An antibody binding this site on a lanthionine synthetase LanC family protein from Lactobacillus faces a mixed surface: helices rich in leucine and methionine, interspersed with lysines. It has to cover the greasy parts without stranding charges away from water. All structures and binding effects here are computed by a prediction model, and none is measured.

Target: MFALLLCSIIQAKPQHKEDIKALIHAVNISYQYSSPTEGIFYKTTLLSNRLSPYLSDGTAGMLMILLKFKKKFQDSTYDNEIYKLSDTLGKHYMPQNASLMHGLSGILLGLMNYTKVFHNNGFTDFIKENIQTLPYYAFHFNNQSIIVNPSFQTLDINFENGNKGIIYVIDLAKKMKIIS

Starting Fv: VH: QVQLVQSGAEVKKPGASVKVSCKASGYDFDDYAIHWVRQAPGQGLEWMGTIYPFRGDTNYAQKFQGRVSMTRDTSTSTVYMELSSLRYEDTAVYYCARDKDDDLFFYPFFPPTSIEYWGQGTLVTVSS VL: QSVLTQPASVSGSPGQSITISCTGTSSDVGDLYDVSWYQQHPGKAPKLMIYEVSRRPSGVSSRFSGSKSGNTASLTISGLQAEDEADYYCFSYIGNYKYVFGGGTKLTVL

Folding the sequences together gives this model.
Amino acid sequence: MFALLLCSIIQAKPQHKEDIKALIHAVNISYQYSSPTEGIFYKTTLLSNRLSPYLSDGTAGMLMILLKFKKKFQDSTYDNEIYKLSDTLGKHYMPQNASLMHGLSGILLGLMNYTKVFHNNGFTDFIKENIQTLPYYAFHFNNQSIIVNPSFQTLDINFENGNKGIIYVIDLAKKMKIIS
Amino acid sequence: QVQLVQSGAEVKKPGASVKVSCKASGYDFDDYAIHWVRQAPGQGLEWMGTIYPFRGDTNYAQKFQGRVSMTRDTSTSTVYMELSSLRYEDTAVYYCARDKDDDLFFYPFFPPTSIEYWGQGTLVTVSS
Amino acid sequence: QSVLTQPASVSGSPGQSITISCTGTSSDVGDLYDVSWYQQHPGKAPKLMIYEVSRRPSGVSSRFSGSKSGNTASLTISGLQAEDEADYYCFSYIGNYKYVFGGGTKLTVL
Repeated sequence: MFALLLCSIIQAKPQHKEDIKALIHAVNISYQYSSPTEGIFYKTTLLSNRLSPYLSDGTAGMLMILLKFKKKFQDSTYDNEIYKLSDTLGKHYMPQNASLMHGLSGILLGLMNYTKVFHNNGFTDFIKENIQTLPYYAFHFNNQSIIVNPSFQTLDINFENGNKGIIYVIDLAKKMKIIS
Repeated sequence: QVQLVQSGAEVKKPGASVKVSCKASGYDFDDYAIHWVRQAPGQGLEWMGTIYPFRGDTNYAQKFQGRVSMTRDTSTSTVYMELSSLRYEDTAVYYCARDKDDDLFFYPFFPPTSIEYWGQGTLVTVSS
Repeated sequence: QSVLTQPASVSGSPGQSITISCTGTSSDVGDLYDVSWYQQHPGKAPKLMIYEVSRRPSGVSSRFSGSKSGNTASLTISGLQAEDEADYYCFSYIGNYKYVFGGGTKLTVL
């Protein structure tokens, strides 16, 4: 659901910046949970008590949306919220799911995008420390790195929940020279 | 200044293959997708496929699937398009063309939508 | 599958305004994504005229404008000039990392 909203907003036909702002506001009203001590999270569904930090349906997803908005429209409306979303991700120890859409890789992608857009190295140590854990899930098969999802004990090779998305994030960190 | 410089014109027989090169300069080669677009004499532009040099990922038009191969060499900032099993109707000018936007960190979610820089074109003639 | 339909030709006199349409013809396309427009003079590579439906690159005359309504994008050239005589193509993302050009429109300046 939030992944579909993310795709819709990201692929929006933005003749109207204000329409995108209205969509962001509606999502925040319906899904956002915020506290001074825990940060900003999003409900996994309208009726759920579960909160998500992930790319698909949570904090990392909204961070990516607001970063794309800032870049596309050269608009600083959400700079304070972008920082709060990034700070939430950078100070919380996340579950050991490594996937792009529902795990650590997506969280690190969000923080790497923050670093690139704001030219701010405040999360670089966090990214470096956490991204180094991702290769421990790697498994080589036919000259390809395949990361086994520890939650399912199966080989996942797709982009969203498997190794392609995880390796993509590792390669981006190398390009940014956060790791070697 | 961004430049895309293509290899020279080629004449091939039906059934042969052709490999056209496109050397990029003036920007970070990994950051932008490269499209291949062809134009037969008196005809319109036809998108053949896209290569993303960062990891070498490719997406081909269905019409060319199985006959086209796009590759890159990051050490020389060069992309290649190889078209096999050539037919007379493959006679065309072949262009490499770079995306307008540097959106590498968003590419899985924000496919590029426009082209800014074009190579000079490479005429490939298929004749007996 | 998805086809972008343009008129084969349009014509106008100097100083007039003309509009070139680009319509998605497949139900699978729905609304067009960020359509871009290219001008091509004979023997030359295409040149980007409009991107993201209505935005102009630096160096493109304000006489060129773009718009979209539903699955139809439009390129409008006001104050038509002789050098505007060229072929014009629309270009769109059509899903699954695939793209298509419209069939092209030959603009003749009378």

Numbering is sequential along each chain, not by an antibody scheme. Binder residues are marked heavy or light, and unmarked residues are the target's. The baseline is the best design so far.

Round 1 is heavy F54G/Y107P. Heavy F54, in CDR-H2, rests against Y168, D171, L172 and K175, while heavy Y107, in CDR-H3, grazes Y168. Predicted binding is much weaker, and the model cannot place the antibody reliably. Glycine gives up a broad contact and proline constrains the loop, so either could be responsible.

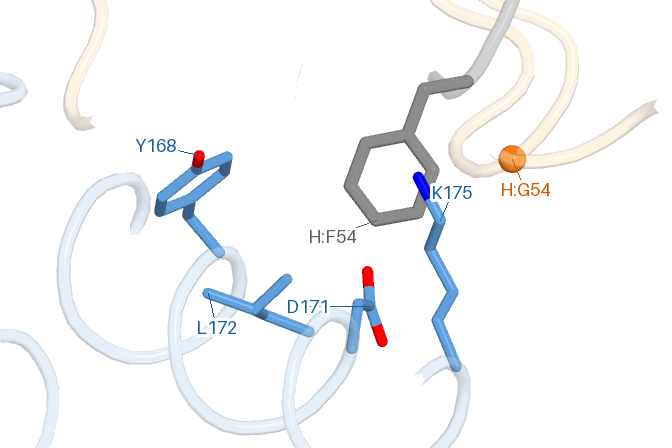
Heavy F54G beside Y168, D171, L172 and K175, with the old side chain gray, the new one orange and target residues blue. The close-ups each come from a single predicted structure, whose polar contacts are dashed; some don't hold up in repeat predictions, and the text doesn't count them.

Round 2 tries light D28E/L32V, at CDR-L1 positions with no lasting target contact. Predicted affinity rises, making this the baseline. Neither new residue engages the target, but the antibody repositions: heavy F106 gains L6, while heavy D103 loses its salt bridge to K68. Any benefit is probably indirect.

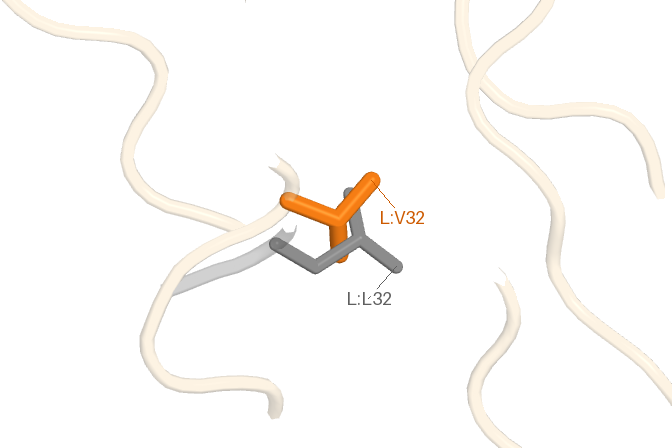
Light L32V, with the old binder overlaid on the new pose and no target residue close enough to draw.

Round 3 combines heavy E116D in CDR-H3 with light V32L, both at positions without a consistent grip on the target. Computed binding drops sharply. The replacements stay unengaged and heavy D103 regains K68, so the contacts don't explain the loss.

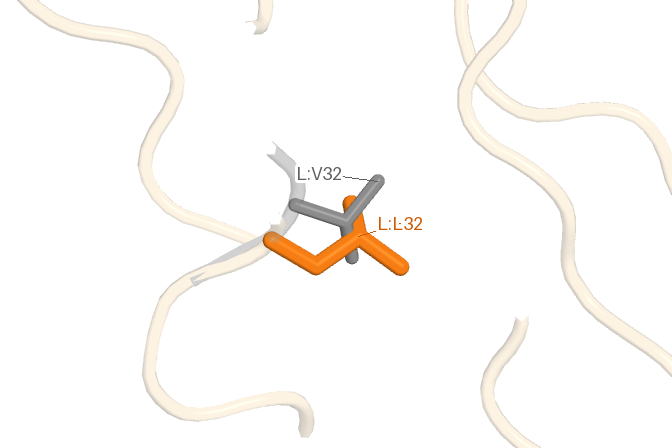
Light V32L, with the old binder overlaid on the new pose and no target residue within drawing range.

Round 4 makes heavy F105L and light D31K. Heavy F105, in CDR-H3, lies against K116, L172 and M176, with a backbone hydrogen bond to N113; light D31 skims L4. The pair is predicted to weaken binding greatly, leaving no trustworthy pose. Leucine may underfill the ring's space, though the charge reversal could also matter.

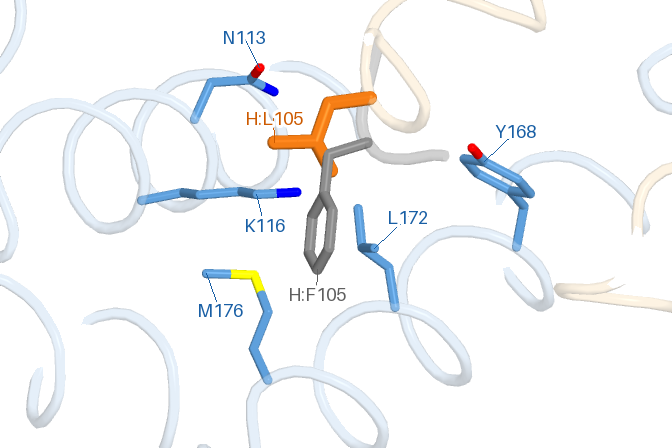
Heavy F105L among N113, K116, Y168, L172 and M176.

Round 5, heavy F109A/F110P, replaces neighboring CDR-H3 rings. The first contacts L6, L55, G61, M64 and I65, and the second L6 and I10. Predicted affinity falls steeply, and placement becomes uncertain. Stripping that much nonpolar surface from a greasy patch is a likely cause.

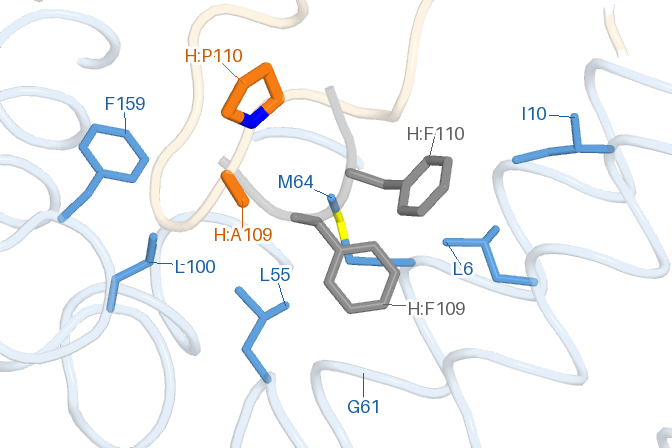
Heavy F109A/F110P overlaid on the earlier pose, near L6, I10, L55 and M64.

Round 6 pairs heavy Y107Q with light V32L. The tyrosine currently leans on F159 and Y168, and the valine has no regular partner. Predicted binding is stronger, and both mutations join the baseline. The glutamine only brushes Y168, but the binder resettles and heavy F109 reaches L100 and L109. A slimmer neighbor may let that ring seat better. Light V32L has now accompanied both a loss and a gain, so its own contribution is unclear.

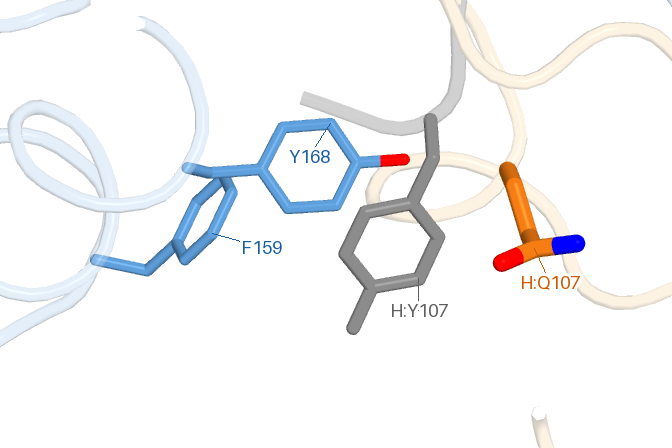
Heavy Y107Q next to F159 and Y168.

Round 7 is heavy F106S/F109Y. Heavy F106 covers L6, M64 and K68, and heavy F109 sits against L100 and L109. Computed binding goes down. In a shifted pose, the tyrosine hydrogen-bonds to the L55 backbone and contacts G61, M64 and M101, while the serine hardly reaches M64 and N113. Heavy F105 also loses L109 and M112. The new hydrogen bond apparently cannot repay the lost packing.

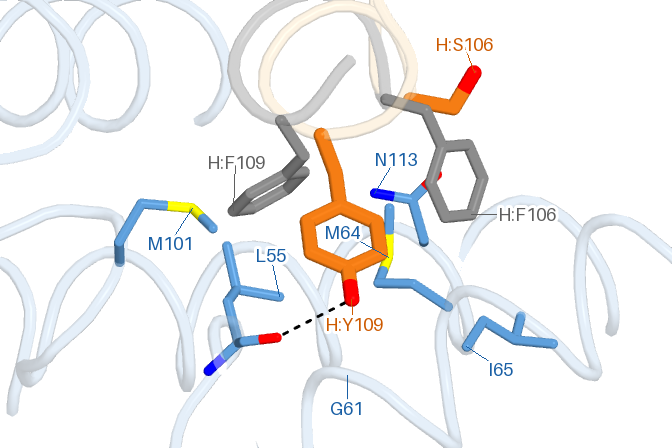
Heavy F106S/F109Y near L55, G61, M64, M101 and N113, with the old binder overlaid on the new pose.

Round 8 tests heavy R55H/F105Q. The CDR-H2 arginine lies on Y168 and forms a salt bridge with D171; the phenylalanine nestles among L109, M112, N113, K116, L172 and M176. Predicted binding is far weaker, with no dependable complex. Histidine is shorter and mostly neutral, and glutamine brings an amide into a largely nonpolar pocket, so both are suspects.

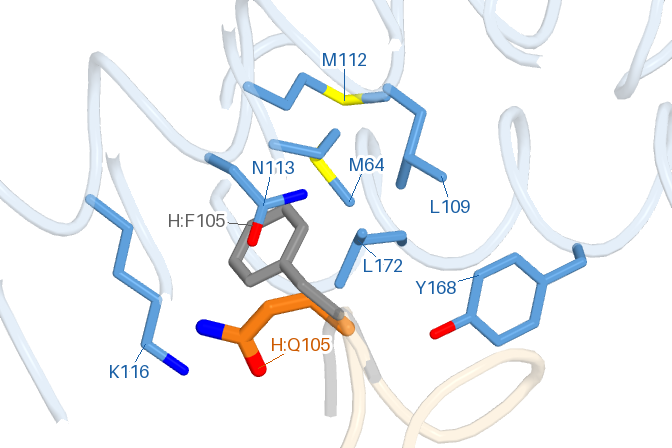
Heavy F105Q among L109, M112, N113, K116 and L172.

Round 9 introduces heavy D28W and light Y33W. The CDR-H1 aspartate pairs with K175, and the CDR-L1 tyrosine just reaches Q11. Predicted affinity plunges, and the model finds no convincing arrangement. Losing the charge pair or crowding the interface with indoles could each explain it.

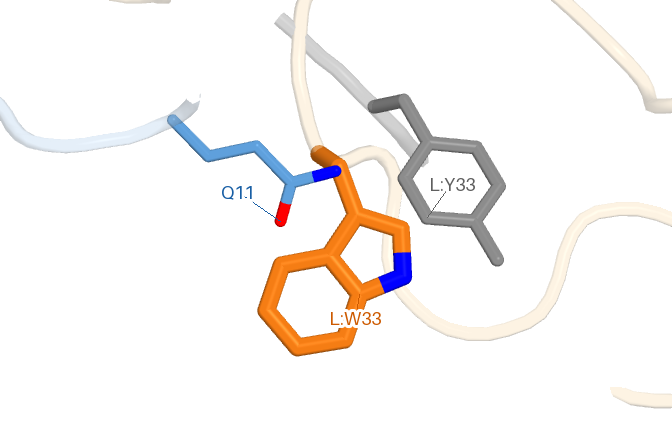
Light Y33W overlaid on the earlier pose, beside Q11.

Round 10 makes heavy D31V and light Y99L. Heavy D31 also forms a salt bridge with K175, while light Y99, in CDR-L3, has no stable target contact. Computed binding goes up, and both are carried forward. The valine only grazes K175, the leucine stays unengaged, and light S54 picks up K13. With heavy D28 and D30 available to K175, another carboxylate may be redundant, though the gain cannot be assigned to either mutation.

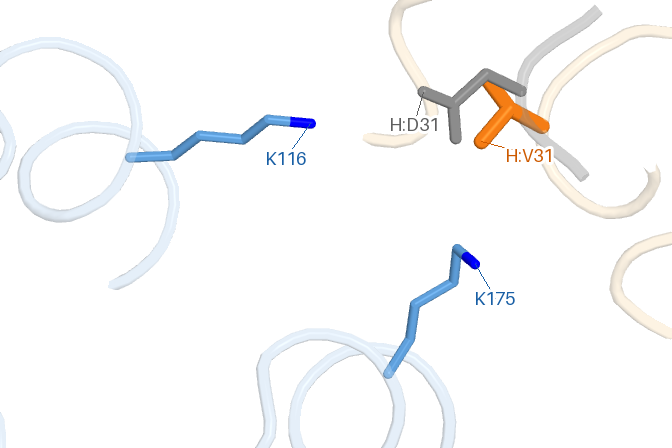
Heavy D31V near K116 and K175.

Round 11 is heavy D57L/F105D. Heavy D57, in CDR-H2, holds nothing on the target, whereas heavy F105 fills its pocket between L109, M112, L172 and M176. This is predicted to weaken binding severely, and no reliable pose emerges. Burying a carboxylate there is probably costly, even with K116 nearby.

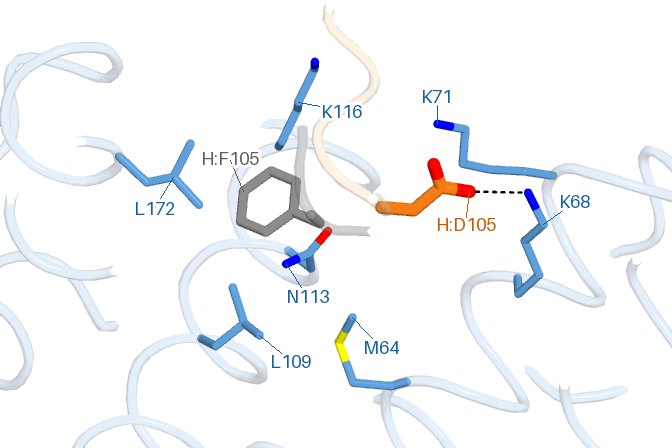
Heavy F105D with L109, N113, K116 and L172.

Round 12 tries heavy F106H/F109N. The former ring lies over M64 and K68, the latter against L55, L100 and L109. Predicted affinity falls a long way, with the docking left unresolved. As in round 7, more polar side chains seem poorly suited to these hydrophobic surroundings.

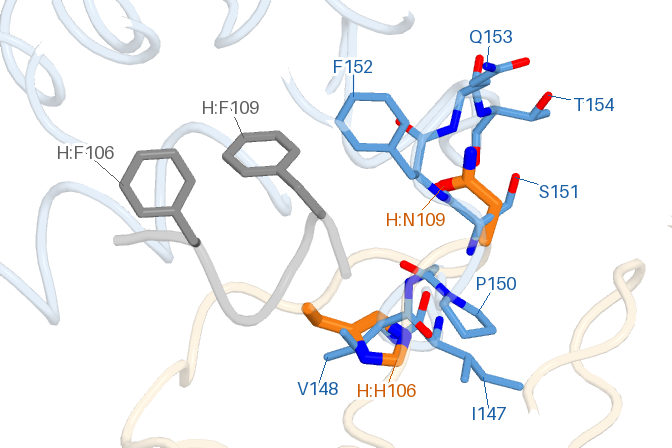
Heavy F106H/F109N overlaid on the earlier pose, with the target stretch from I147 to T154.

Round 13, heavy V31D/Q107Y, restores starting residues where the valine skims K175 and the glutamine skims Y168. Predicted binding is much weaker. The aspartate recovers its bridge to K175, but heavy D30 loses its own, and the tyrosine makes only glancing contact with Y168. The acids may simply compete for the lysine, although that hardly explains so large a drop.

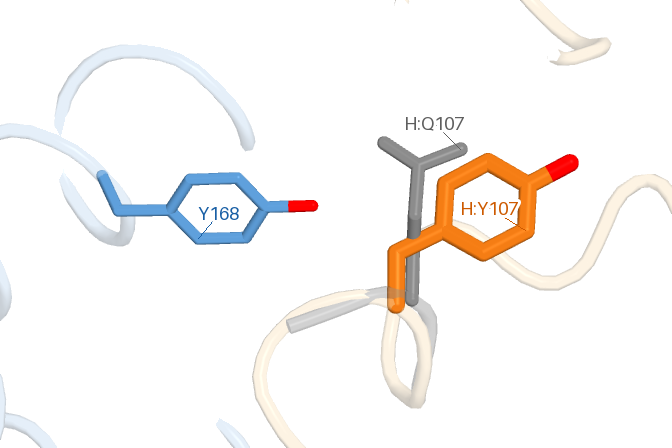
Heavy Q107Y beside Y168.

Round 14 tests heavy Y52I/F54R in CDR-H2. The tyrosine has no persistent target contact, while the phenylalanine spans Y168, D171, L172 and K175. Computed binding goes down heavily, without a credible pose. Arginine could in principle pair with D171, but, like glycine earlier, it removes the aromatic face that probably suits this helix.

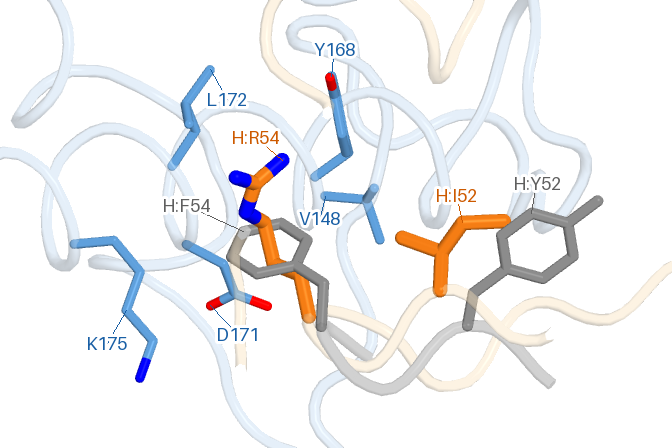
Heavy Y52I/F54R near Y168, D171, L172 and K175.

Round 15 makes heavy V31Y/P108Y. The valine is at the fringe of K175, and the CDR-H3 proline sits against F159 and Y168. Predicted affinity falls markedly. Heavy Y31 hydrogen-bonds to K116 and contacts K175, and heavy Y108 keeps the proline's partners, but the binder moves and heavy L104 loses K175. Added bulk, or losing proline's rigidity, may unseat the loop.

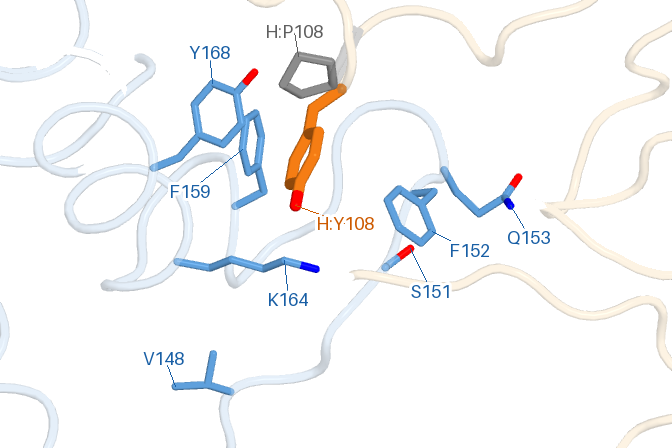
Heavy P108Y with F152, F159 and Y168.

The best design is the round 10 baseline, carrying heavy D31V/Y107Q and light D28E/Y99L. Its predicted binding is far stronger than the start's, with a confidently modelled interface.

Final Fv: VH: QVQLVQSGAEVKKPGASVKVSCKASGYDFDVYAIHWVRQAPGQGLEWMGTIYPFRGDTNYAQKFQGRVSMTRDTSTSTVYMELSSLRYEDTAVYYCARDKDDDLFFQPFFPPTSIEYWGQGTLVTVSS VL: QSVLTQPASVSGSPGQSITISCTGTSSEVGDLYDVSWYQQHPGKAPKLMIYEVSRRPSGVSSRFSGSKSGNTASLTISGLQAEDEADYYCFSYIGNYKLVFGGGTKLTVL

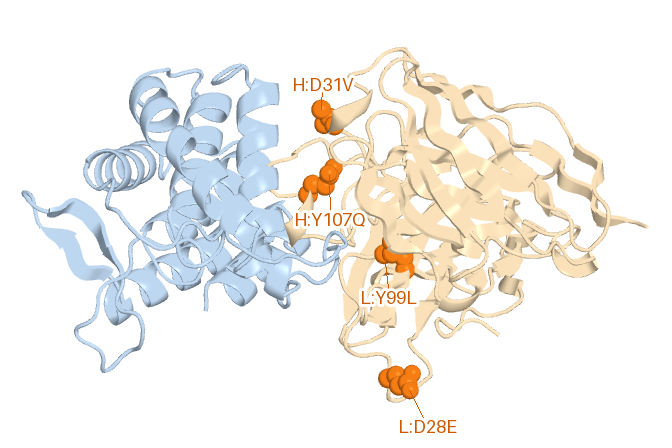
The final complex, with the target pale blue, the binder pale orange and side chains differing from the start as orange spheres.

The predictions favor a hydrophobic CDR-H3 core: heavy F105 among L109, M112, L172 and M176, heavy F106 over M64 and K68, heavy F109 against L55, L100 and L109, and heavy F110 on L6, I10 and F152. Heavy F54 and L104 cover the region around L172, and heavy P108 fits against F159 and Y168. At the rim, the favored design matches charges: heavy D28 and D30 with K175, heavy R55 with D171, heavy D102 and D103 with K71, and light E52 with K72.

Because mutations came in pairs, individual preferences remain inferences. The models favor valine at heavy 31 and glutamine at heavy 107 over the original combination. They argue against shrinking the core rings or making them polar, adding bulky aromatics at the edges, and trading hydrophobic fit for an extra hydrogen bond.